Side-chain substitutions in a minibinder against a Novosphingobium GP-PDE domain-containing protein

A loop tryptophan is the most distinctive residue of the site examined here, a patch of helices and loops on a GP-PDE domain-containing protein from Novosphingobium. The binder is a 93-residue miniprotein. All structures and binding changes described are computational predictions, not experimental observations.

Target sequence: MTERADWLRGAVIAHRGLHDMARSGGQWIGHWAENTLSAFTCAIAAGYGIECDVRLAGDGTVVVFHDAVLDRLTHARGPVKDHGMEVLSRLPVGGTRDVIPSLVQMLDLVGGRVPLLIEIKVEKREDPAALCEGVARALADYVGPVAIMSFDHRAPRWFAQNAPDVVRGMVLESRDMSGWRAKWLMPRRFSAAEIEFLAVDIRGLPHDTVARWRETWPIATWTVRRAIQREVALEHADALIAEGDGLA

Starting binder sequence: DKEKLRKEIEKLIEKLKKEEKKADEKEREIIRALIELLIAVRDNKDKVKKALLKLARAISKNSPDTNPKGYVDEVLDLMVDNGPLFRKFLFKN

Computed backbone of the complex, before any changes:
């Protein structure tokens, strides 16, 4: 099980692709927007792995987009789930010419060339099954180092039950590393989902609990943005999910 | 080593120029972007970032239905194989 995620060890992974987008005075600045085909192309060209975020569009297409709503990254407003690809594929991201891609488009581009982490974004009251099924279907013919992960334990659990050939992990916040959550809740969830790696918050590292988990699983850490954080990540994790100075 | 990479780039450019003449409109846009990228890499110019952006957008505009005879794959494979070199161009541009 943990052997299927060994490709994570030593990986440097571009968080949402290799992008330089920033907000200044209410305006987007930069050339490459997060979670776009341009950002993924640039990550591939630089030899980085890729982390991306996926959601279910209104027409059942799996799209690559971080937020539940369009407001931050596009000129449109409202839930991603209210629109199909005929609308979403025309929306410029971050003021660039790049539009919201489908997962299939992203997989075709990556083509197994670099490690790929797919974060499954599910809202609290939402059933993950349709999105997980769409992701599993897209991955059925994909060849290359790839895994799914989620903050929502229901997603990797679905994969353990329904698509066990897909490598799966959980994404953890700092609060998940301490107290009753670390002691009782997380181990139950890890077992139920048959987790193969963990992606933990850099702000919680170093941590004794994570060091113990690391004896069993490769540990990726997010989001490594500063040189100081990179130093911590190189010592206390097996893979970096990084932006900016965290990549260099 | 650099001479080997330069020879591979020149071979790819020549192959792509031949394919450009045969290509339809969608294919031609991607092929031209690939050629522009390879020339930028060969000549070690500050244009690598701009050329990569053109290629990425051409792929996005025409994907998933267009991959002119796997040349996108060949060029991306070449770049991955030489990743450390290309990182300098991407971060400096």
């Amino acid at each position: 099980m943990t052997e299927r995620a060994d490709w994570l060890r030593g990986a440097v992974i571009a968080h949402r692709g290799l992008h330089d987008m920033a907000r200044s005075g209410g305006q987007w600045i930069g050339h490459w927007a997060e979670n776009t085909l341009s950002a993924f192309t640039c990550a591939i060209a630089a030899g980085y792995g890729i982390e991306c975020d996926v959601r279910l569009a209104g027409d059942g297409t799996v799209v690559v987009f971080h937020d539940a709503v369009l407001d931050r990254l596009t000129h449109a407003r409202g839930p991603v789930k209210d629109h199909g690809m005929e609308v979403l594929s025309r929306l410029p991201v971050g003021g660039t010419r790049d539009v919201i891609p489908s997962l299939v488009q992203m997989l075709d581009l990556v083509g197994g060339r670099v490690p790929l982490l797919i974060e499954i974004k599910v809202e609290k009251r939402e059933d993950p099954a349709a999105l997980c099924e769409g992701v599993a279907r897209a991955l059925a013919d994909y060849v290359g180092p790839v895994a799914i992960m989620s903050f929502d334990h229901r997603a990797p659990r679905w994969f353990a039950q329904n698509a066990p050939d897909v490598v799966r992990g959980m994404v953890l916040e700092s609060r998940d590393m301490s107290g009753w959550r670390a002691k009782w809740l997380m181990p139950r969830r890890f077992s139920a989902a048959e987790i193969e790696f963990l992606a933990v918050d850099i702000r919680g590292l170093p941590h004794d609990t994570v060091a113990r988990w690391r004896e069993t699983w490769p540990i990726a850490t997010w989001t490594v943005r500063r040189a100081i954080q990179r130093e911590v990540a190189l010592e206390h994790a097996d893979a970096l999910i990084a932006e900016g100075d965290g990549l260099a | 080593d650099k001479e080997k990479l330069r020879k591979e780039i020149e071979k790819l450019i020549e192959k792509l120029k031949k394919e450009e003449k045969k290509a339809d409109e969608k294919e031609r846009e991607i092929i031209r972007a690939l050629i522009e990228l390879l020339i930028a890499v060969r000549d070690n110019k500050d244009k690598v970032k701009k050329a990569l952006l053109k290629l990425a957008r051409a792929i996005s505009k025409n994907s998933p239905d267009t991959n002119p005879k796997g040349y996108v794959d060949e060029v991306l494979d070449l770049m991955v194989d030489n990743g450390p070199l290309f990182r300098k161009f991407l971060f400096k541009n």

Introduced into the starting design, the Val80 to Asn substitution in helix 4 is predicted to tighten binding. The starting design has no reliable placement on the target, whereas this variant docks with Asn80 against target Ile44, hydrogen-bonded to its backbone. The amide plausibly supplies a polar anchor that valine cannot. Asn80 is carried forward.

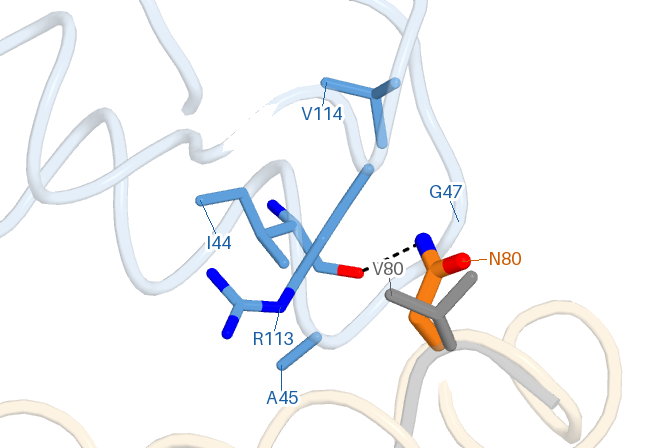
Binder Val80 to Asn near target Ile44, Ala45 and Arg113, with the old side chain in gray, the new in orange and target residues in blue. Only one of the repeated predictions is pictured each time, with dashes for its possible hydrogen bonds; the text follows the consensus of the predictions, so the two can differ.

Judged against the best design so far, Ala56 to Gly in helix 3 confers greatly improved predicted binding. Ala56 rests on target Ser38 and Thr41, while glycine only grazes that surface, and the backbone of binder Arg57 gains a hydrogen bond to target Ser38. Removing the methyl group probably lets helix 3 settle closer to the target helix. Gly56 is retained.

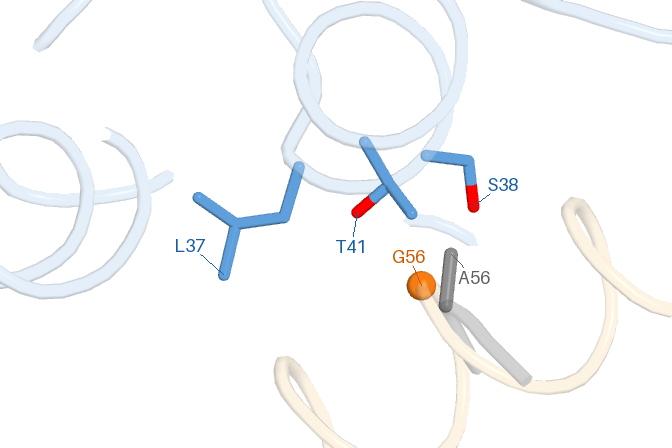
Binder Ala56 to Gly, with target Leu37, Ser38 and Thr41.

A variant combining Leu52 to Thr, Arg57 to Tyr and Phe91 to Val is predicted to bind more weakly than the best design so far. Thr52 keeps target Cys42 but trades Ala45 for Thr41, Tyr57 loses the salt bridge to target Asp98, and Val91 still meets target Leu18 and Tyr48. Binder Ser63 also loses its hydrogen bond to target Gln105. The lost charge pair and the smaller hydrophobic side chains may both contribute, and the set is dropped.

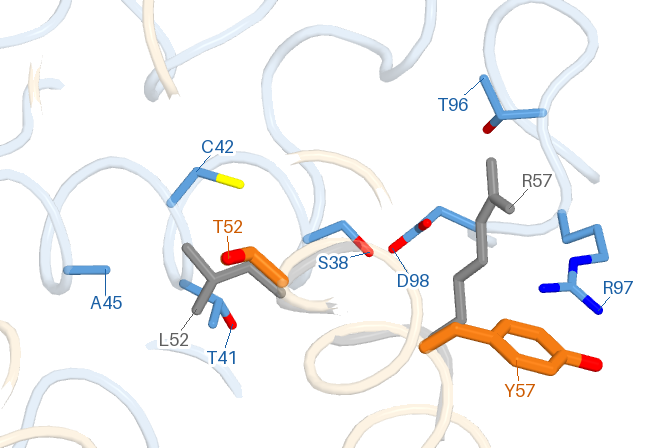
Binder Arg57 to Tyr and Leu52 to Thr, with target Thr41, Cys42, Ala45, Arg97 and Asp98.

Made alone in the best design so far, Arg57 to Ala loosens modelled binding. The backbone hydrogen bond to target Ser38 survives, but alanine cannot lie against target Arg97 or pair with Asp98. The long, positive side chain therefore appears useful in this design, and Arg57 stays.

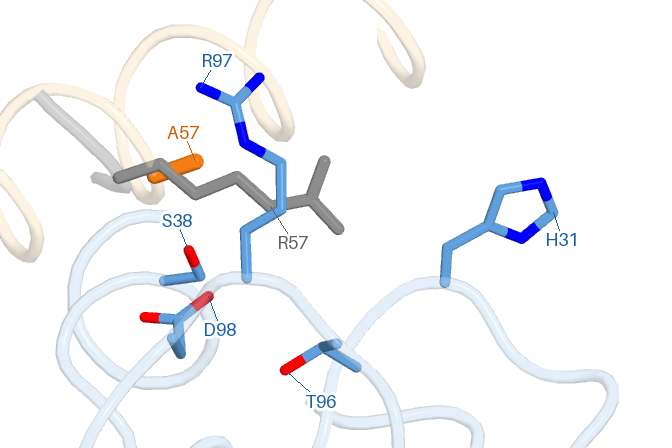
Binder Arg57 to Ala, with target Ser38, Arg97 and Asp98.

Compared with the best design so far, Lys45 to Leu, Leu53 to Ala and Asn80 to Val together confer sharply diminished predicted binding, with no dependable docking. Binder Lys45 has no steady partner beforehand, but Leu53 contacts target Trp32 and Asn80 bonds to the backbone of target Ile44. Removing an anchor from each of helices 3 and 4 is a likely cause, though the effects cannot be separated. None is kept.

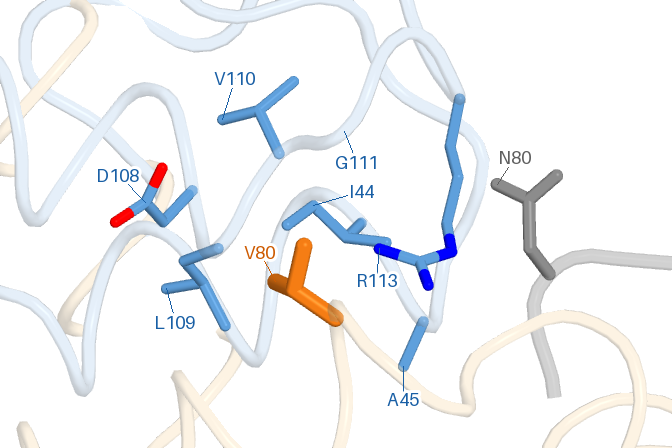
Binder Asn80 to Val near target Ile44, Ala45 and Arg113, with the variant laid onto the earlier design's pose.

With Asn80 to Lys alone, the binder is expected to bind more weakly than the best design so far. Lysine gives up the hydrogen bond to target Ile44 and lies against target Arg113. Binder Asp73 stops packing against that arginine, and binder Arg87 loses its bond to the backbone of target Gly47. These losses seem to outweigh added contact between binder Ser63 and target Gln105, and the variant is set aside.

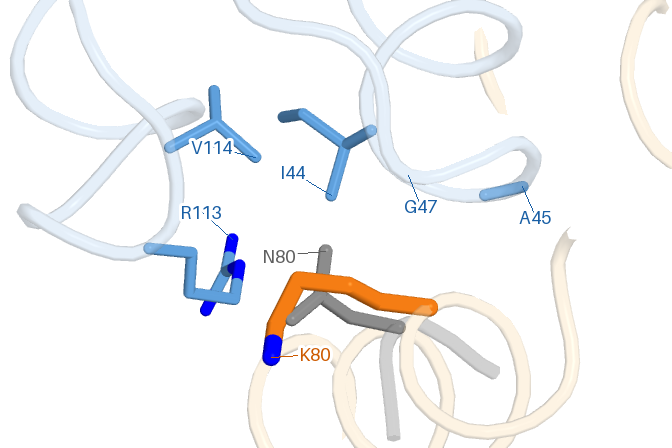
Binder Asn80 to Lys, with target Ile44, Gly47 and Arg113.

Built into the best design so far, Leu52 to His, Asp73 to Pro and Leu76 to Pro greatly loosen predicted binding, leaving no well-defined complex. Before the change, Leu52 covers target Cys42 and Ala45, and both Asp73 and Leu76 touch target Arg113, the aspartate forming a salt bridge. Proline lacks the backbone amide hydrogen that a helix uses, so two prolines may distort helix 4, while histidine brings polarity to a nonpolar patch. All three are discarded.

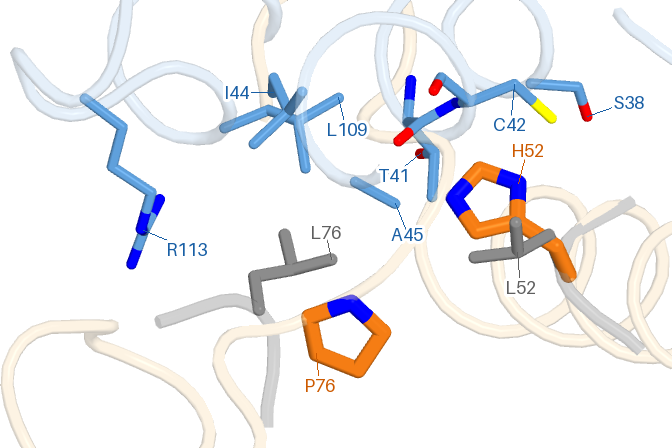
Binder Leu52 to His and Leu76 to Pro near target Cys42, Ala45 and Arg113, with the variant laid onto the earlier design's pose.

Relative to the best design so far, Leu52 to Trp confers much weaker computed binding. Tryptophan keeps target Cys42 and Ala45 and also reaches Trp32 and Thr41, yet the hydrogen bonds from binder Arg57 to target Ser38 and from binder Ser63 to target Gln105 disappear. The bulky ring probably props helix 3 away from the surface, so that more local contact yields a poorer overall fit. Leu52 remains.

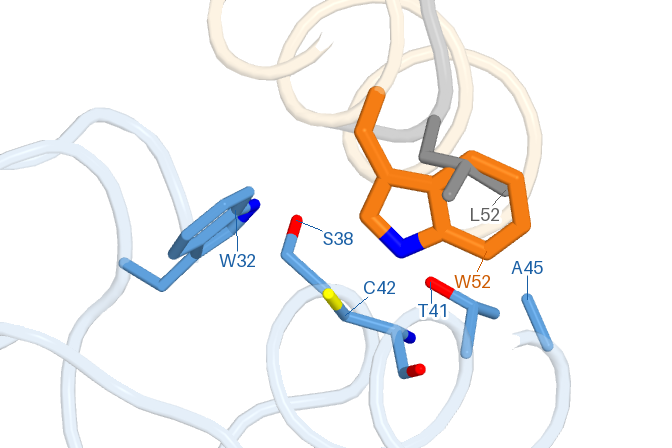
Binder Leu52 to Trp, with target Trp32, Thr41, Cys42 and Ala45.

A variant carrying Asp73 to Ser, Asn80 to Lys and Gly83 to Ala, all in helix 4, is predicted to bind more strongly than the best design so far. Ser73 replaces the salt bridge to target Arg113 with a hydrogen bond. Lys80 gives up the bond to target Ile44 but lies along Arg113 and bonds to its backbone. Ala83 sits on target Ala46, which glycine hardly reaches, and alanine also favors helix formation. Binder Phe86 gains target Ala45, while binder Leu76 loses target Arg113 and binder Arg87 loses its packing on target Ala46 and its bond to Gly47. Because Lys80 alone is unfavorable, the gain evidently depends on one or both accompanying substitutions. All three are carried forward.

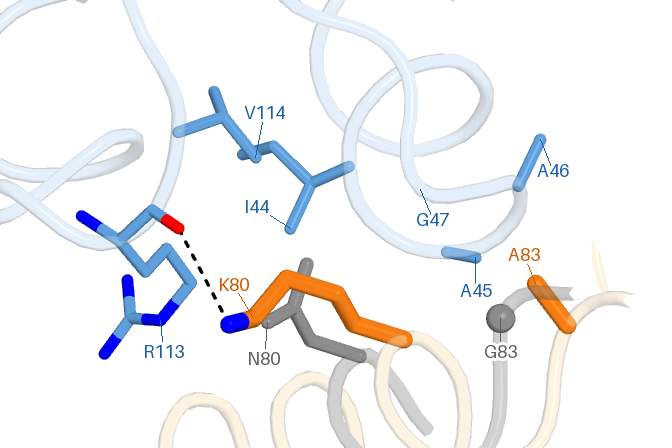
Binder Asn80 to Lys and Gly83 to Ala, with target Ile44, Ala46 and Arg113.

Placed in this new best design, Leu53 to Gly loosens predicted binding severely. Leucine lies against target His31 and Trp32, whereas glycine offers only a backbone hydrogen bond to target Ser38. Binder Leu55 also comes off target Thr41. The cost likely reflects lost cover of the aromatic loop residues, perhaps with a more flexible helix 3. Leu53 is kept.

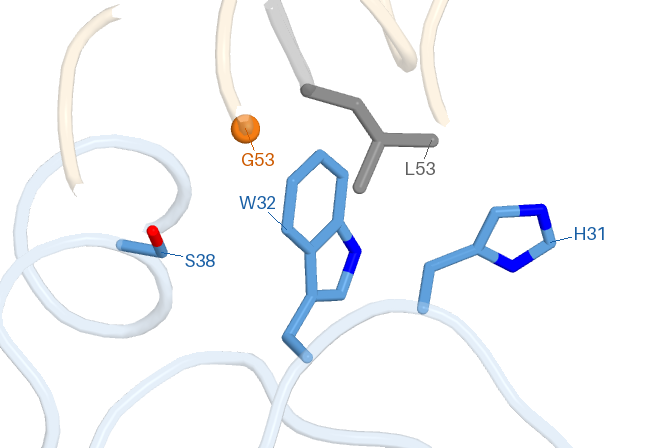
Binder Leu53 to Gly, with target His31, Trp32 and Ser38.

Judged against the best design so far, Lys50 to Glu in helix 3 confers greatly diminished modelled binding, and the binder docks differently. Neither side chain has a persistent target contact, so local contacts do not explain the result. The charge reversal is not adopted.

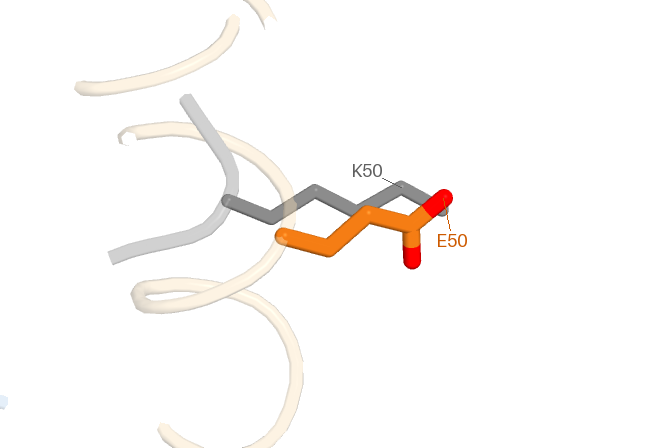
Binder Lys50 to Glu, with the old binder laid onto the new pose and no target residue near enough to draw.

With Arg57 to Lys, Arg87 to Met and Phe91 to Trp, the binder is expected to bind far more weakly than the best design so far. Arg57 by now only brushes the target, and its lysine replacement touches target His31. Met87 keeps target Tyr48 but loses the hydrogen bond to the Ala46 backbone. Trp91 holds target Tyr48 and Ala248 but loses Leu18 and Leu247, suggesting that the larger ring fits less well. The binder shifts, separating its Lys49 from target Asp20 and Trp32 and breaking the bond from its Ser63 to target Gln105. The combination is rejected.

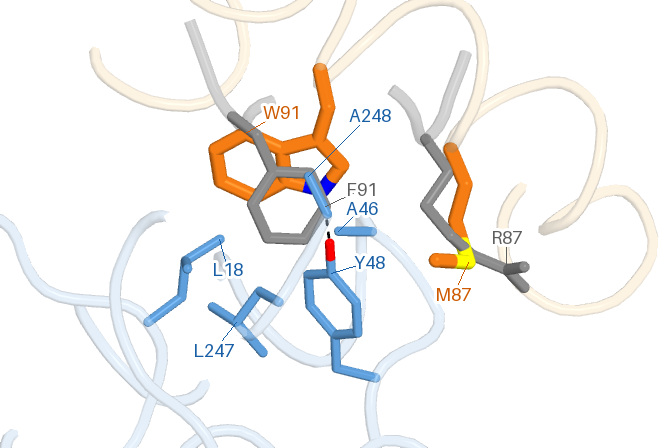
Binder Phe91 to Trp and Arg87 to Met near target Leu18, Ala46, Tyr48 and Leu247, with the old binder laid onto the new pose.

Engineered into the best design so far, Lys49 to Pro greatly loosens computed binding. Proline still touches target Trp32 but cannot form lysine's salt bridge with target Asp20, and binder Ser63 again loses its bond to target Gln105. Both the missing charge and strain in helix 3 are plausible causes. Lys49 stays.

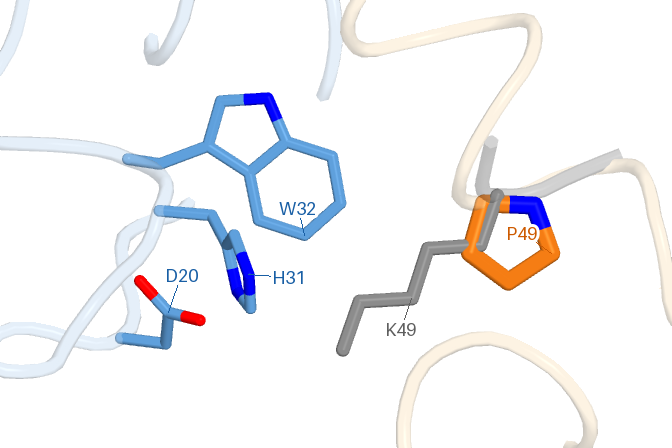
Binder Lys49 to Pro, with target Asp20, His31 and Trp32.

Set against the best design so far, Leu16 to Ala, Lys49 to Pro and Arg57 to Ala confer much poorer predicted binding. Binder position 16, in helix 1, has no steady target contact in either form. Pro49 loses target Asp20 and scarcely reaches Trp32, while Ala57 makes a backbone hydrogen bond to target Ser38. Binder Ser60 gains a bond to the backbone of target Val99, but binder Lys61 approaches the like-charged target Arg97. Pro49 is very costly alone and could account for the result. The variant is dropped.

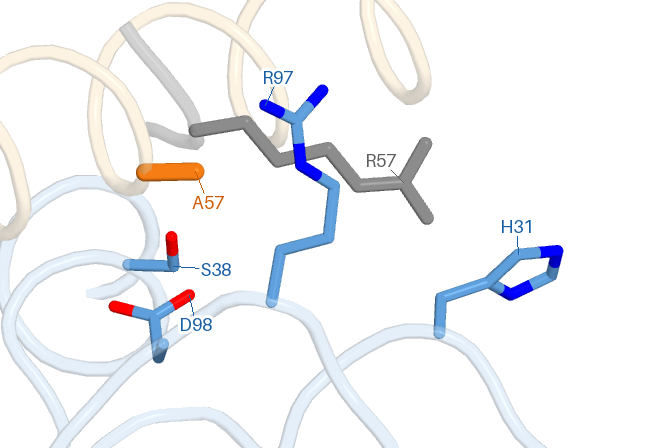
Binder Arg57 to Ala, with target His31, Ser38, Arg97 and Asp98.

A variant with Lys49 to Leu, Arg87 to Tyr and Phe91 to Leu is predicted to bind far more weakly than the best design so far and finds no reliable position. It removes the charge paired with target Asp20, the arginine bonded to the target Ala46 backbone, and the ring lodged among target Leu18, Tyr48, Leu247 and Ala248. Weakening these anchors together probably leaves too little to orient the binder. None of the substitutions is kept.

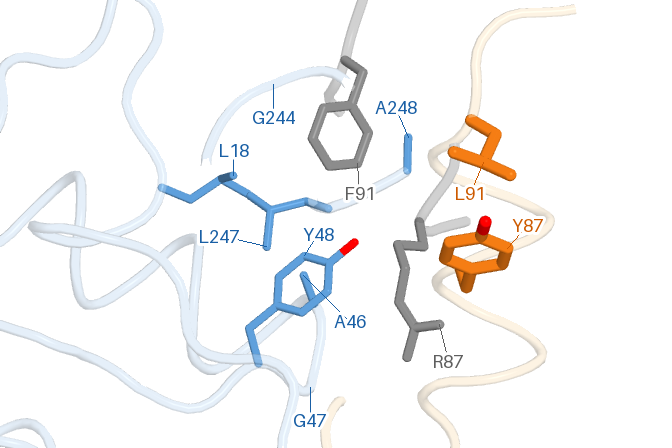
Binder Phe91 to Leu and Arg87 to Tyr near target Leu18, Ala46, Tyr48 and Leu247, with the variant laid onto the earlier design's pose.

Introduced into the best design so far, Lys49 to Pro, Leu53 to Gly and Ile59 to Leu sharply loosen modelled binding. Pro49 meets target His31 and Trp32, with a backbone hydrogen bond to the latter, but the salt bridge to target Asp20 is gone, as is the Leu53 side chain. Leu59 only skims target Leu109, on which isoleucine rests. Since the first two substitutions are each damaging alone, the effect of Leu59 is unresolved. The set is discarded.

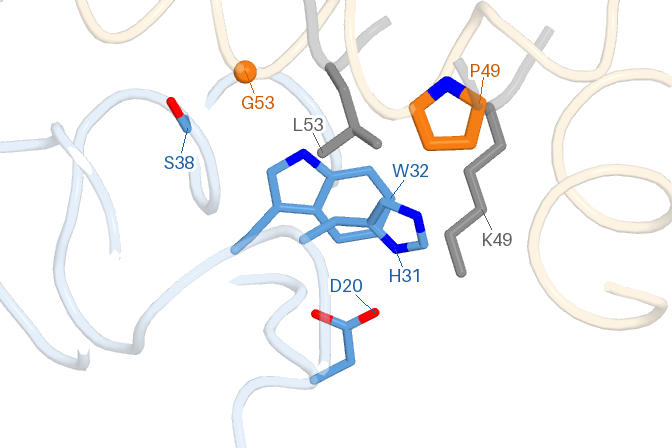
Binder Lys49 to Pro and Leu53 to Gly, with target Asp20, His31, Trp32 and Ser38.

Compared with the best design so far, Lys49 to Pro, Leu53 to Gly and Asp81 to Ala confer greatly diminished predicted binding. Pro49 touches target His31 and Trp32 without engaging Asp20, Gly53 makes only glancing contacts, and binder position 81 has no steady partner before or after. Binder Leu52 moves from target Ala45 toward Trp32 and Thr41, and binder Leu55 and Ser63 lose their hold on target Thr41 and Gln105. Helix 3 appears to reseat less favorably, and the variant is not adopted.

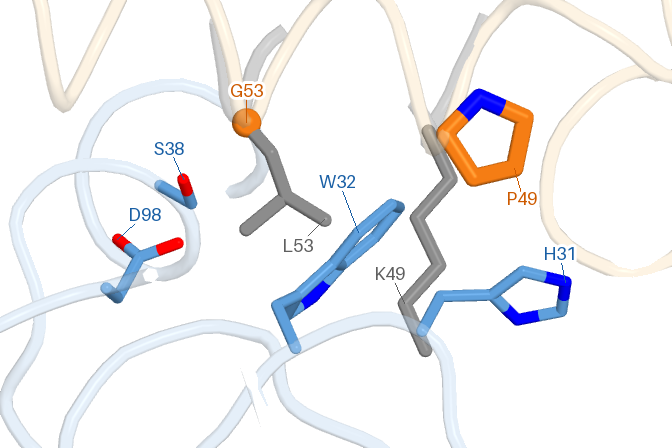
Binder Lys49 to Pro and Leu53 to Gly near target His31, Trp32, Ser38 and Asp98, with the old binder laid onto the new pose.

The best design overall carries Ala56 to Gly, Asp73 to Ser, Val80 to Lys and Gly83 to Ala. It is predicted to bind far better than the starting design, through a confidently modelled interface.

Final binder sequence: DKEKLRKEIEKLIEKLKKEEKKADEKEREIIRALIELLIAVRDNKDKVKKALLKLGRAISKNSPDTNPKGYVSEVLDLMKDNAPLFRKFLFKN

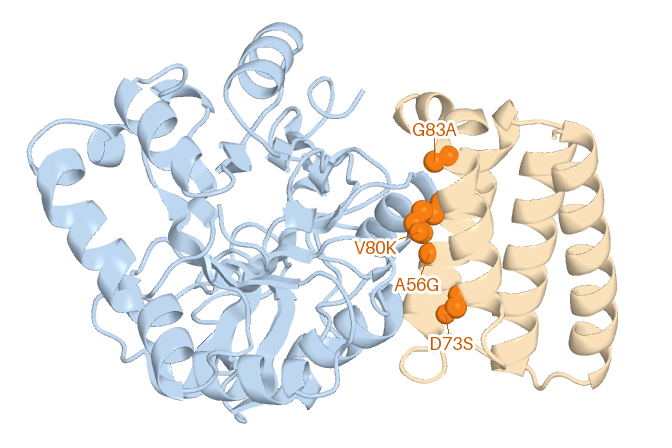
The final complex, with the target in pale blue, the binder in pale orange and side chains that differ from the start as orange spheres.

The predictions favor a binder that meets this target with two helices. On helix 3, they favor a positive Lys49 for target Asp20 and Trp32, a hydrophobic Leu53 against target His31 and Trp32, a medium-sized nonpolar Leu52 over target Cys42 and Ala45, and glycine at position 56, where the backbone passes target Ser38. Binder Leu55, Ile59 and the loop residue Ser63 extend this face to target Thr41, Leu109 and Gln105. Arginine is preferred to alanine at binder position 57 when it reaches target Asp98, although its final contacts are marginal.

On helix 4, the favored arrangement surrounds target Arg113 with the binder's polar Ser73, Asp77 and Lys80, the lysine being favored only alongside Ser73 and Ala83. The binder's nonpolar Leu76, Met79, Ala83, Phe86 and Leu90 cover target Ile44 to Ala46, its Arg87 bonds to the target backbone, and its Phe91 fills the patch around target Leu18 and Tyr48, though the last two are tested only in combinations. The predictions disfavor tryptophan at binder position 52, glycine at 53, glutamate at 50, and prolines in either contacting helix.